# Reading the interface of a tail assembly chaperone binder

The binder covers a patch of a tail assembly chaperone where helices present leucine and aromatic side chains, beside a loop that mixes hydrophobic and charged residues.

Target sequence: MDIVEFLEARLDEDEEAARDAAGWDSSGSVRDDGLWRRDGVNSVIDSARRMVVYGDGPAPDDSKAEHIVRHDPACVLREVAAKRAIIAALKDGDLRLFPGLWKAVELLAVPYSDHPDYEKVEAIFPDRPTDKTRLM

The starting design is an 85-residue minibinder: SRKKLKKVAMLLKKLVLKLIEKKEKEAGKPITSPEEAYKKITFKDYPELLKELKKDIIKEGLDPDDFSKEDITDLMFEIIEKKYQ

Structure prediction before any mutation:
């Protein structure tokens, strides 16, 4: 498989998970905007003030709750959309854009490097070294 | 080395010119400028051309890991620009 096919599959998975977490139904209607916020020290709520993370009992500490709200479903959907736009620019581009955009797609795939299909992605040629040793 | 890169440039030139001829046959008309050639080479053509070059480099007894994507792409642009001078 190529890196574009790999990344598109991972973006489909991320989008599905984010839509499910935001309560989007199969018709594409949004019942929740996917925005989460803090409500107290150990609580995370959605825009309808429903509990996302319960604050009584085994709940995340302050730093974990903050990480959760920074990566809410709305944020994930925006990230997916941006990554898909980069792929679209590659597909609609020409030779002058391919080296840069192909590199960008390769970098966007790195967060998914623990996926078992990542090992099946072929590297053809290496990148130019980014340090002074490339001049030797 | 300069000799190794020059050899790769010769291999790449053959592949690029062959791809341009293929695109001319598909369009039924000649390609007349670098910009036209850049647009006809699609995002699917680019990795295929690189794979073919890798095979040719190996056949010549060279190591493909000695050559970067950036060096190869620079050579592609030089070949295309020179063709339409």
């Amino acid at each position: 498989m190529d890196i574009v096919e790999f990344l598109e599959a991972r973006l489909d998975e991320d989008e599905e998970a984010a839509r499910d977490a935001a309560g989007w139904d199969s018709s594409g209607s949004v019942r929740d905007d996917g925005l989460w916020r803090r409500d107290g020290v150990n609580s995370v709520i959605d825009s309808a003030r429903r509990m996302v993370v319960y604050g009584d009992g085994p709940a995340p500490d302050d730093s974990k709750a903050e990480h959760i709200v920074r990566h809410d479903p709305a944020c994930v959907l925006r990230e997916v959309a941006a990554k898909r736009a980069i792929i679209a620019a590659l597909k609609d581009g020409d030779l002058r854009l391919f080296p840069g955009l192909w590199k960008a797609v390769e970098l966007l795939a790195v967060p998914y490097s623990d996926h078992p299909d990542y090992e099946k992605v072929e590297a053809i040629f290496p990148d130019r070294p980014t340090d002074k040793t490339r001049l030797m | 080395s300069r000799k190794k890169l020059k050899k790769v440039a010769m291999l790449l030139k053959k592949l690029v010119l062959k791809l341009i001829e293929k695109k001319e046959k598909e369009a039924g008309k000649p390609i007349t400028s670098p910009e036209e050639a850049y647009k006809k080479i699609t995002f699917k053509d680019y990795p295929e051309l690189l794979k073919e070059l890798k095979k040719d480099i190996i056949k010549e007894g060279l190591d493909p890991d000695d050559f970067s994507k950036e060096d190869i792409t620079d050579l592609m642009f030089e070949i295309i620009e020179k063709k339409y001078q």

All structures and binding effects here are computed predictions, not experimental measurements. Each design mutates the best one so far, called the working design.

## S to F at position 68, F to R at position 77

Problem: If the starting design acquires both mutations, which way does predicted binding move?

Solution: Upward. In a binder loop, S68 touches only target R128, whereas F68 spreads across target P126, D127, R128 and P129. On helix 4, R77 keeps the old contacts with target L95 and R96. The ring's wider coverage plausibly helps, though neither mutation is tested alone. Both enter the working design.

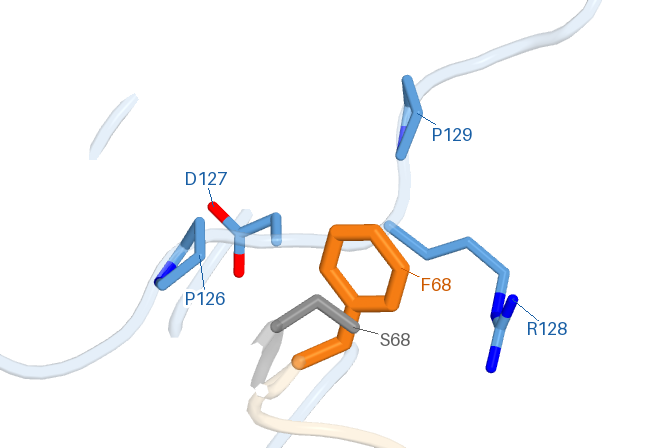
S to F at position 68 beside target P126 to P129, with the old side chain gray, the new one orange and target residues blue. Dashes in these pictures mark polar contacts in a single prediction; only those that persist from model to model count as bonds in the text.

## Y to F at position 46, D to N at position 65

Problem: Would these mutations make the complex more or less stable?

Solution: Far less stable, by prediction. On helix 3, F46 keeps target L95 and F98 but loses W102, while loop position 65 only grazes target P126 either way. The missing hydroxyl may matter, but these modest contact changes hardly explain the size of the drop. Neither mutation is kept.

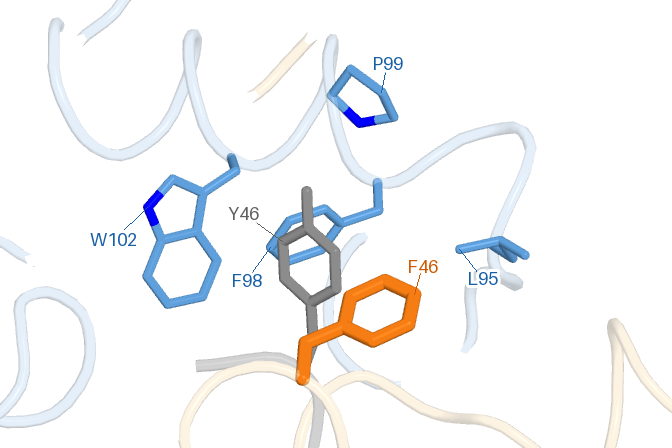
Y to F at position 46, with target L95, F98, P99 and W102.

## P to D at position 47, E to R at position 70

Problem: How does this variant bind compared with the working design?

Solution: About equally, in the model. On helix 3, D47 still meets target W102 but brings a negative charge near target D2. On helix 4, R70 gives up glutamate's contacts with target D127 and R128, along with its like-charge approach to D127. Gains and losses may cancel, and the pair is set aside.

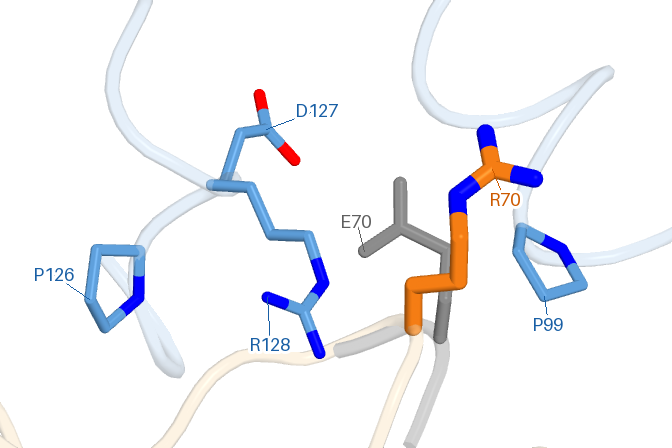
E to R at position 70, with target P126, D127 and R128.

## P to K at position 47

Problem: Where should this variant rank against the working design?

Solution: Above it in predicted binding. K47 retains proline's contact with target W102 and adds a salt bridge to target D2. Nearby packing shifts too, but the same shifts accompany D47, so the complementary charge is the likelier cause. K47 joins the working design.

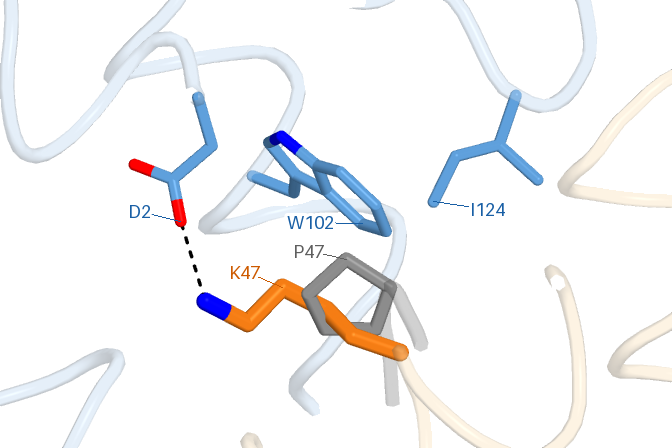
P to K at position 47, with target D2, W102 and I124.

## F to Y at position 43, T to N at position 73

Problem: Is this pair tolerated without loss of affinity?

Solution: Yes, predicted affinity holds steady. On helix 3, Y43 keeps target L90 and F98, loses W102, reaches V4 and hydrogen-bonds to D2. On helix 4, the more polar N73 keeps target P99 but loses L95. This exchange is not carried forward.

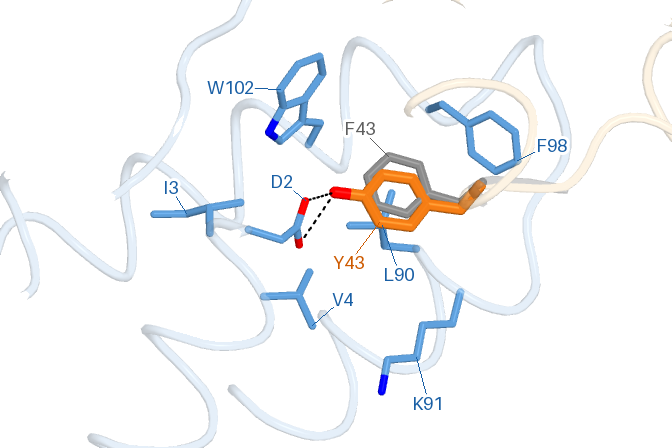
F to Y at position 43, with target D2, V4, L90, F98 and W102.

## F to G at position 43, R to N at position 77

Problem: True or false: these mutations strengthen binding.

Solution: False; predicted binding is far weaker. The model cannot place this binder reliably, so its new contacts are unknown. Glycine removes the ring that rests on target L90, F98 and W102, and may loosen helix 3. Asparagine shortens the side chain facing target L95 and R96. Either could contribute, and both are discarded.

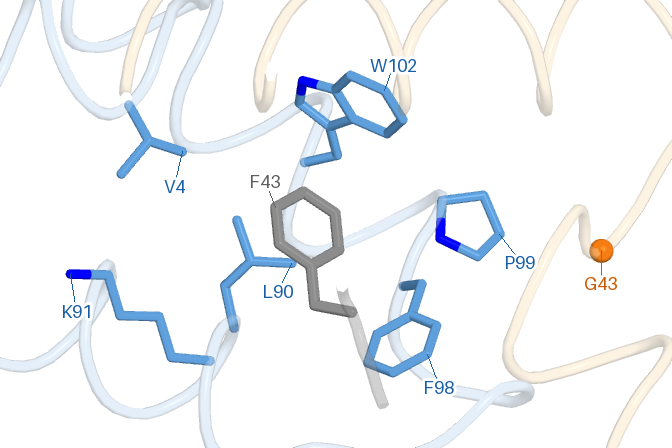
F to G at position 43, overlaid on the earlier design's pose, with target L90, F98 and W102.

## I to M at position 57

Problem: Suppose the working design gains this methionine: where does binding go?

Solution: Probably nowhere, the prediction says. Both hydrophobic side chains reach from helix 3 to target F125, so they appear interchangeable, although binder F67 loses touch with that ring. I57 stays.

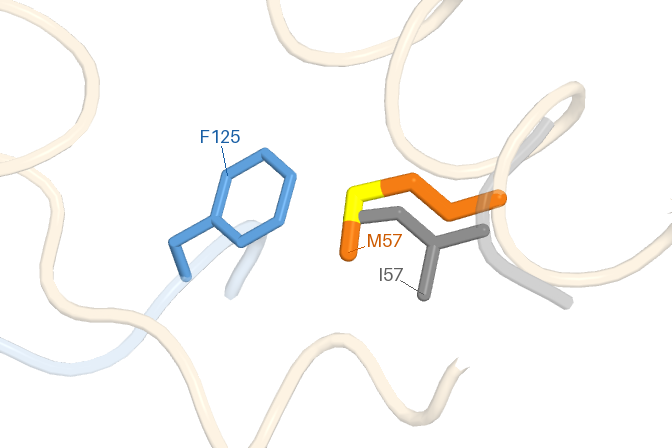
I to M at position 57, with target F125.

## E to Q at position 70

Problem: Does glutamine here make the complex more or less stable?

Solution: Computed stability is about equal. Q70 preserves the contacts with target D127 and R128 and replaces the like-charge approach to D127 with a hydrogen bond. That repulsion apparently costs little, and E70 remains.

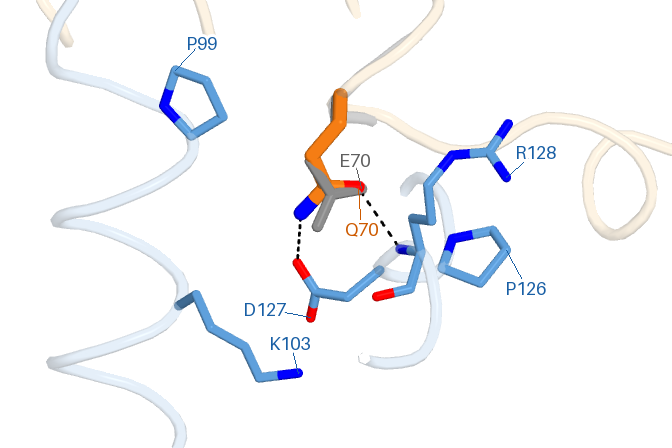
E to Q at position 70, with target D127 and R128.

## F to Y at positions 43 and 67

Problem: How does the double tyrosine variant compare in binding?

Solution: It is predicted to match the working design. Y43 keeps target L90, F98 and W102 while adding V4 and a hydrogen bond to D2. In the binder loop, Y67 rests on target F125 as phenylalanine does. The hydroxyls seem to fit without helping, and neither is adopted.

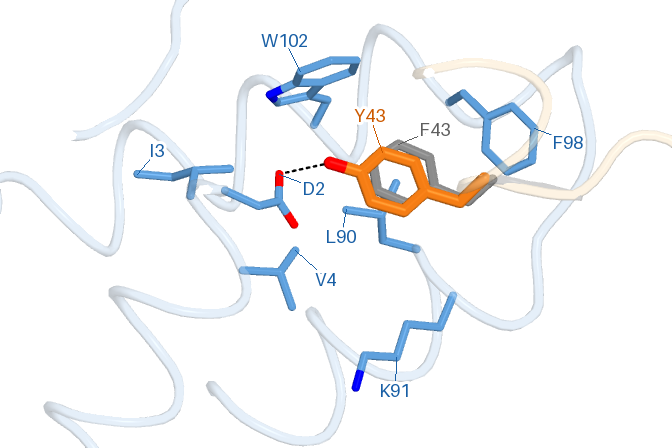
F to Y at position 43, with target D2, V4, L90, F98 and W102.

## K to I at position 69

Problem: How should this variant be ranked?

Solution: Level with the working design in predicted binding. On helix 4, I69 loses the salt bridges to target E106 and D127 and the packing on F125. It keeps target W102 and a backbone hydrogen bond with P126. The salt bridges look dispensable, perhaps because water competes for these charges. K69 stays.

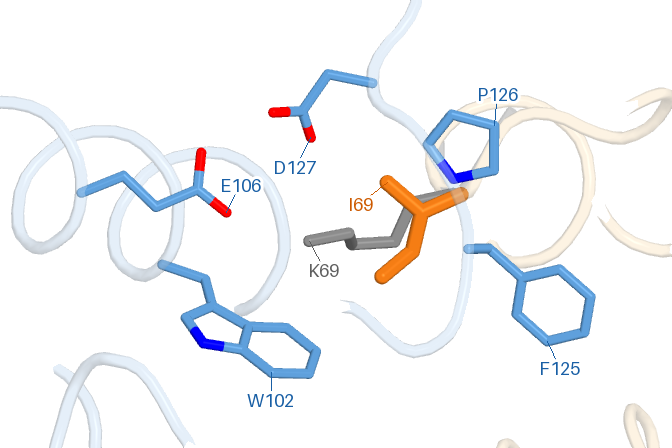
K to I at position 69, with target W102, E106, F125, P126 and D127.

## F to Y at position 43

Problem: Is this tyrosine tolerated on its own?

Solution: Yes, with expected affinity unchanged. The ring keeps its partners, and Y43 again adds target V4 and a hydrogen bond to D2. Shedding water from the hydroxyl may cost what that bond returns. F43 remains.

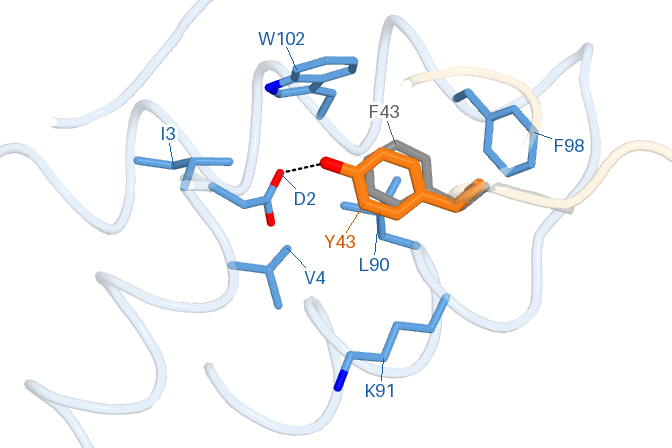
F to Y at position 43, with target D2, V4, L90, F98 and W102.

## L to F at position 50, K to L at position 69

Problem: True or false: this pair improves binding.

Solution: False; modelled binding weakens. On helix 3, F50 trades target W102 for F98. L69 loses lysine's salt bridges and spreads onto target F98, P99 and I124. Elsewhere, binder Y38 loses its backbone hydrogen bond with target L95, and binder Y46 leaves target W102. Since I69 manages without the salt bridges, crowding that shifts the binder is a more plausible cause. The pair is dropped.

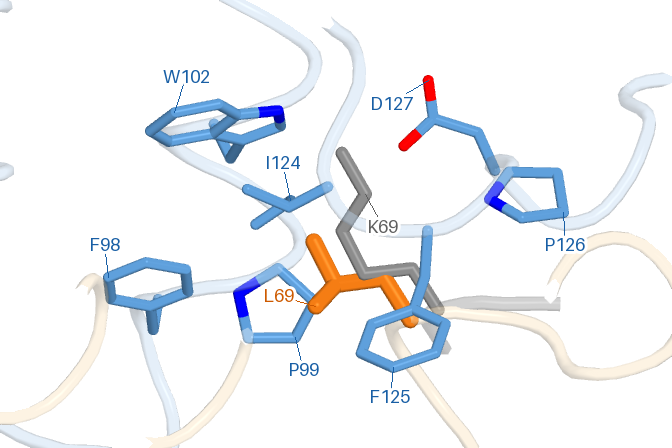
K to L at position 69, with target F98, P99, W102, I124 and F125.

## I to L at position 41, K to R at position 69

Problem: With both mutations in place, which direction would binding take?

Solution: Most likely it stays flat, by prediction. Loop position 41 only brushes target L95 and F98 with either residue. R69 keeps both salt bridges and swaps packing on target F125 for hydrogen bonds to the I124 and F125 backbone. These conservative changes are not retained.

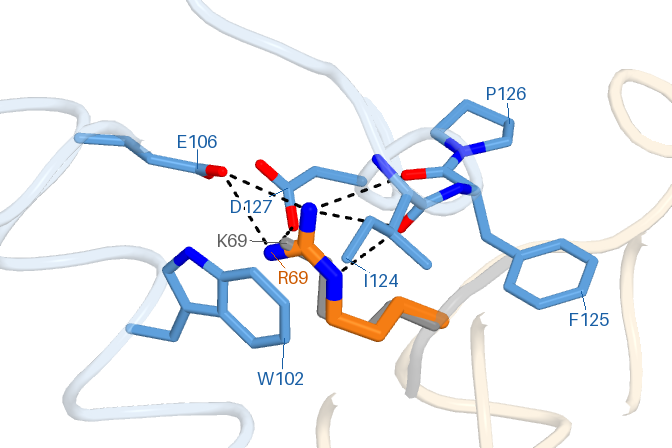
K to R at position 69, with target E106, I124, F125 and D127.

## E to D at position 70

Problem: Would the shorter acid leave the complex more or less stable?

Solution: About as stable, in the model. D70 lets go of target D127 and R128 and just skims P99, suggesting that this position contributes little overall. E70 stays.

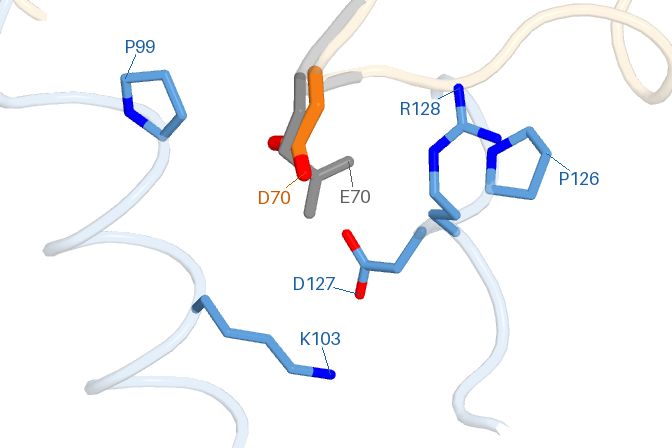
E to D at position 70, with target P99, D127 and R128.

## Y to N at position 46, E to R at position 70

Problem: How does this variant bind relative to the working design?

Solution: More weakly, the model predicts. N46 keeps only target F98, losing L95 and W102, while R70 again finds no lasting partner. Position 70 has been forgiving, so suspicion falls on the lost tyrosine, whose contact with target W102 also vanishes with F46. Neither mutation is kept.

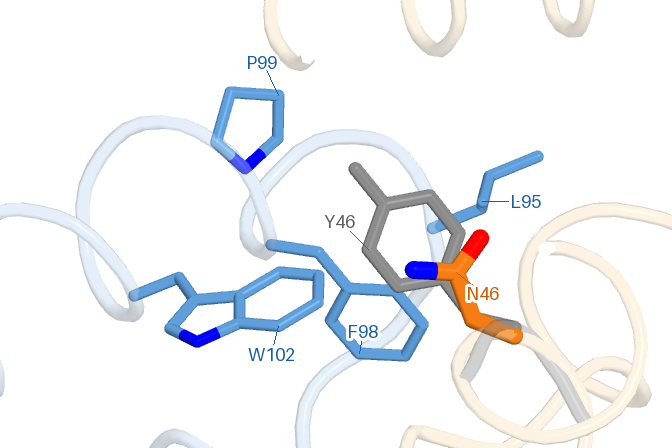
Y to N at position 46, with target L95, F98 and W102.

## Y to K at position 38, R to E at position 77

Problem: Where does this variant rank?

Solution: Alongside the working design in computed binding. On helix 2, K38 keeps contact with target L95 but loses D94, R96 and the backbone hydrogen bond. E77 packs on target L95 and R96 despite the reversed charge. This edge seems permissive, though the mutations could offset each other. Both are left out.

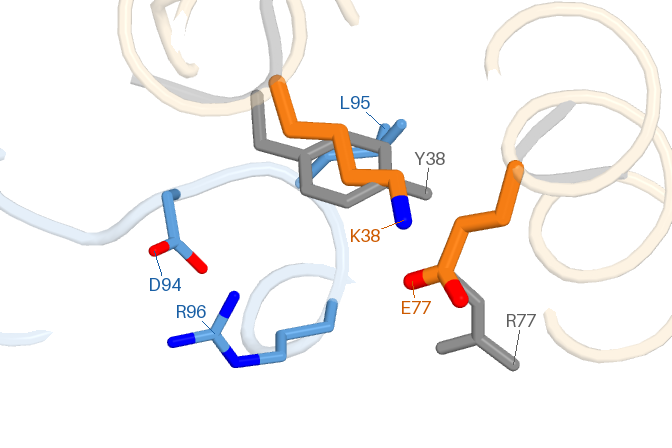
Y to K at position 38 and R to E at position 77, with target D94, L95 and R96.

## K to V at position 54

Problem: Does affinity survive this mutation?

Solution: Yes, predicted affinity is about unchanged. On helix 3, the shorter valine keeps target F125 but loses I124, which binder L50 and K51 still cover. K54 remains.

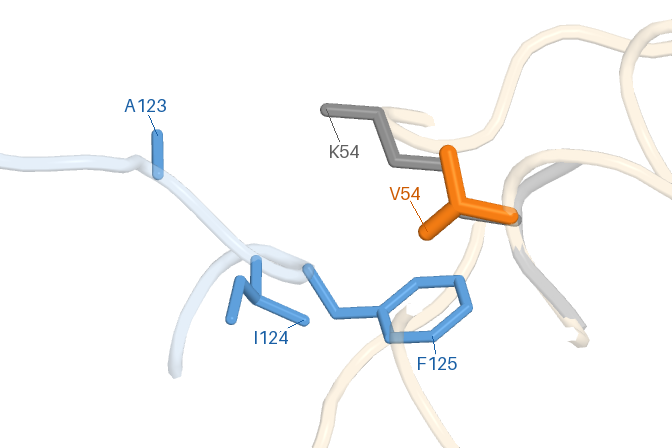
K to V at position 54, with target I124 and F125.

## Y to F at position 38, D to T at position 71

Problem: True or false: these mutations tighten binding.

Solution: False; predicted binding is essentially unchanged. F38 loses target D94 but keeps L95, R96 and the backbone hydrogen bond. On helix 4, T71 replaces a salt bridge to target R128 with a hydrogen bond, which may suffice. Neither is adopted.

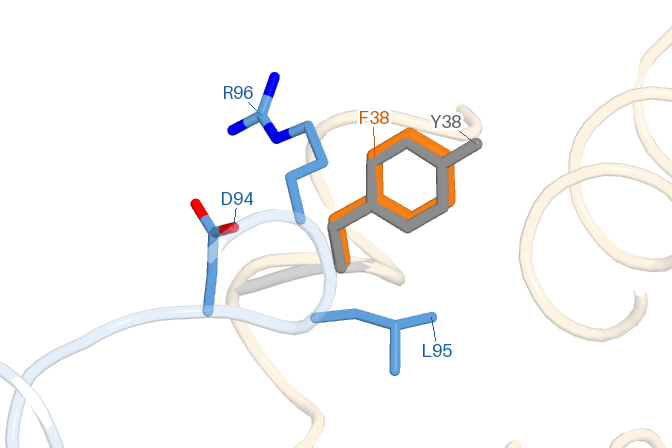
Y to F at position 38, with target D94, L95 and R96.

## The best design

The best design carries P to K at position 47, S to F at position 68 and F to R at position 77. Its predicted binding is far better than the start's, with a confidently modelled interface.

Final sequence: SRKKLKKVAMLLKKLVLKLIEKKEKEAGKPITSPEEAYKKITFKDYKELLKELKKDIIKEGLDPDDFFKEDITDLMREIIEKKYQ

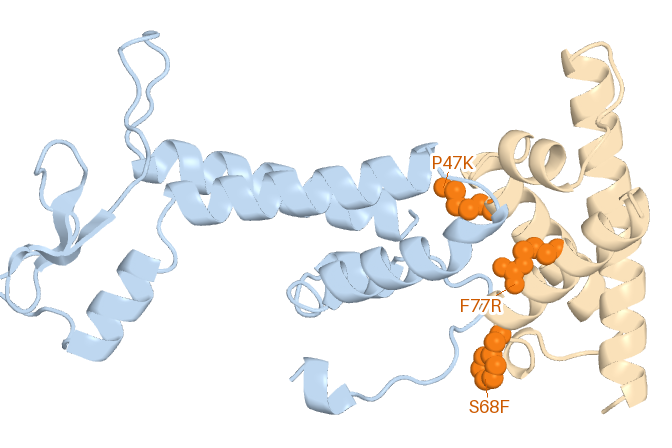
The final complex, with the target pale blue, the binder pale orange and side chains that differ from the start as orange spheres.

## What this target wants

The predictions favor an aromatic ring, F or Y, at binder position 43 and tyrosine at 46, together covering target L90, L95, F98 and W102. They also favor hydrophobic packing around target F125, supplied by binder L50, L53, I57, F67 and I72. Lysine at 47, facing target D2, is the one gain traced to a single mutation. Phenylalanine at 68, across the target's P126 to P129 loop, is a likely contributor.

Binder positions 38, 54, 70 and 71 appear more flexible, and extra hydrogen bonds alone bring no predicted gain. The changes to avoid, all seen only in pairs of mutations, are stripping the ring from 43, replacing Y46, and combining F50 with L69.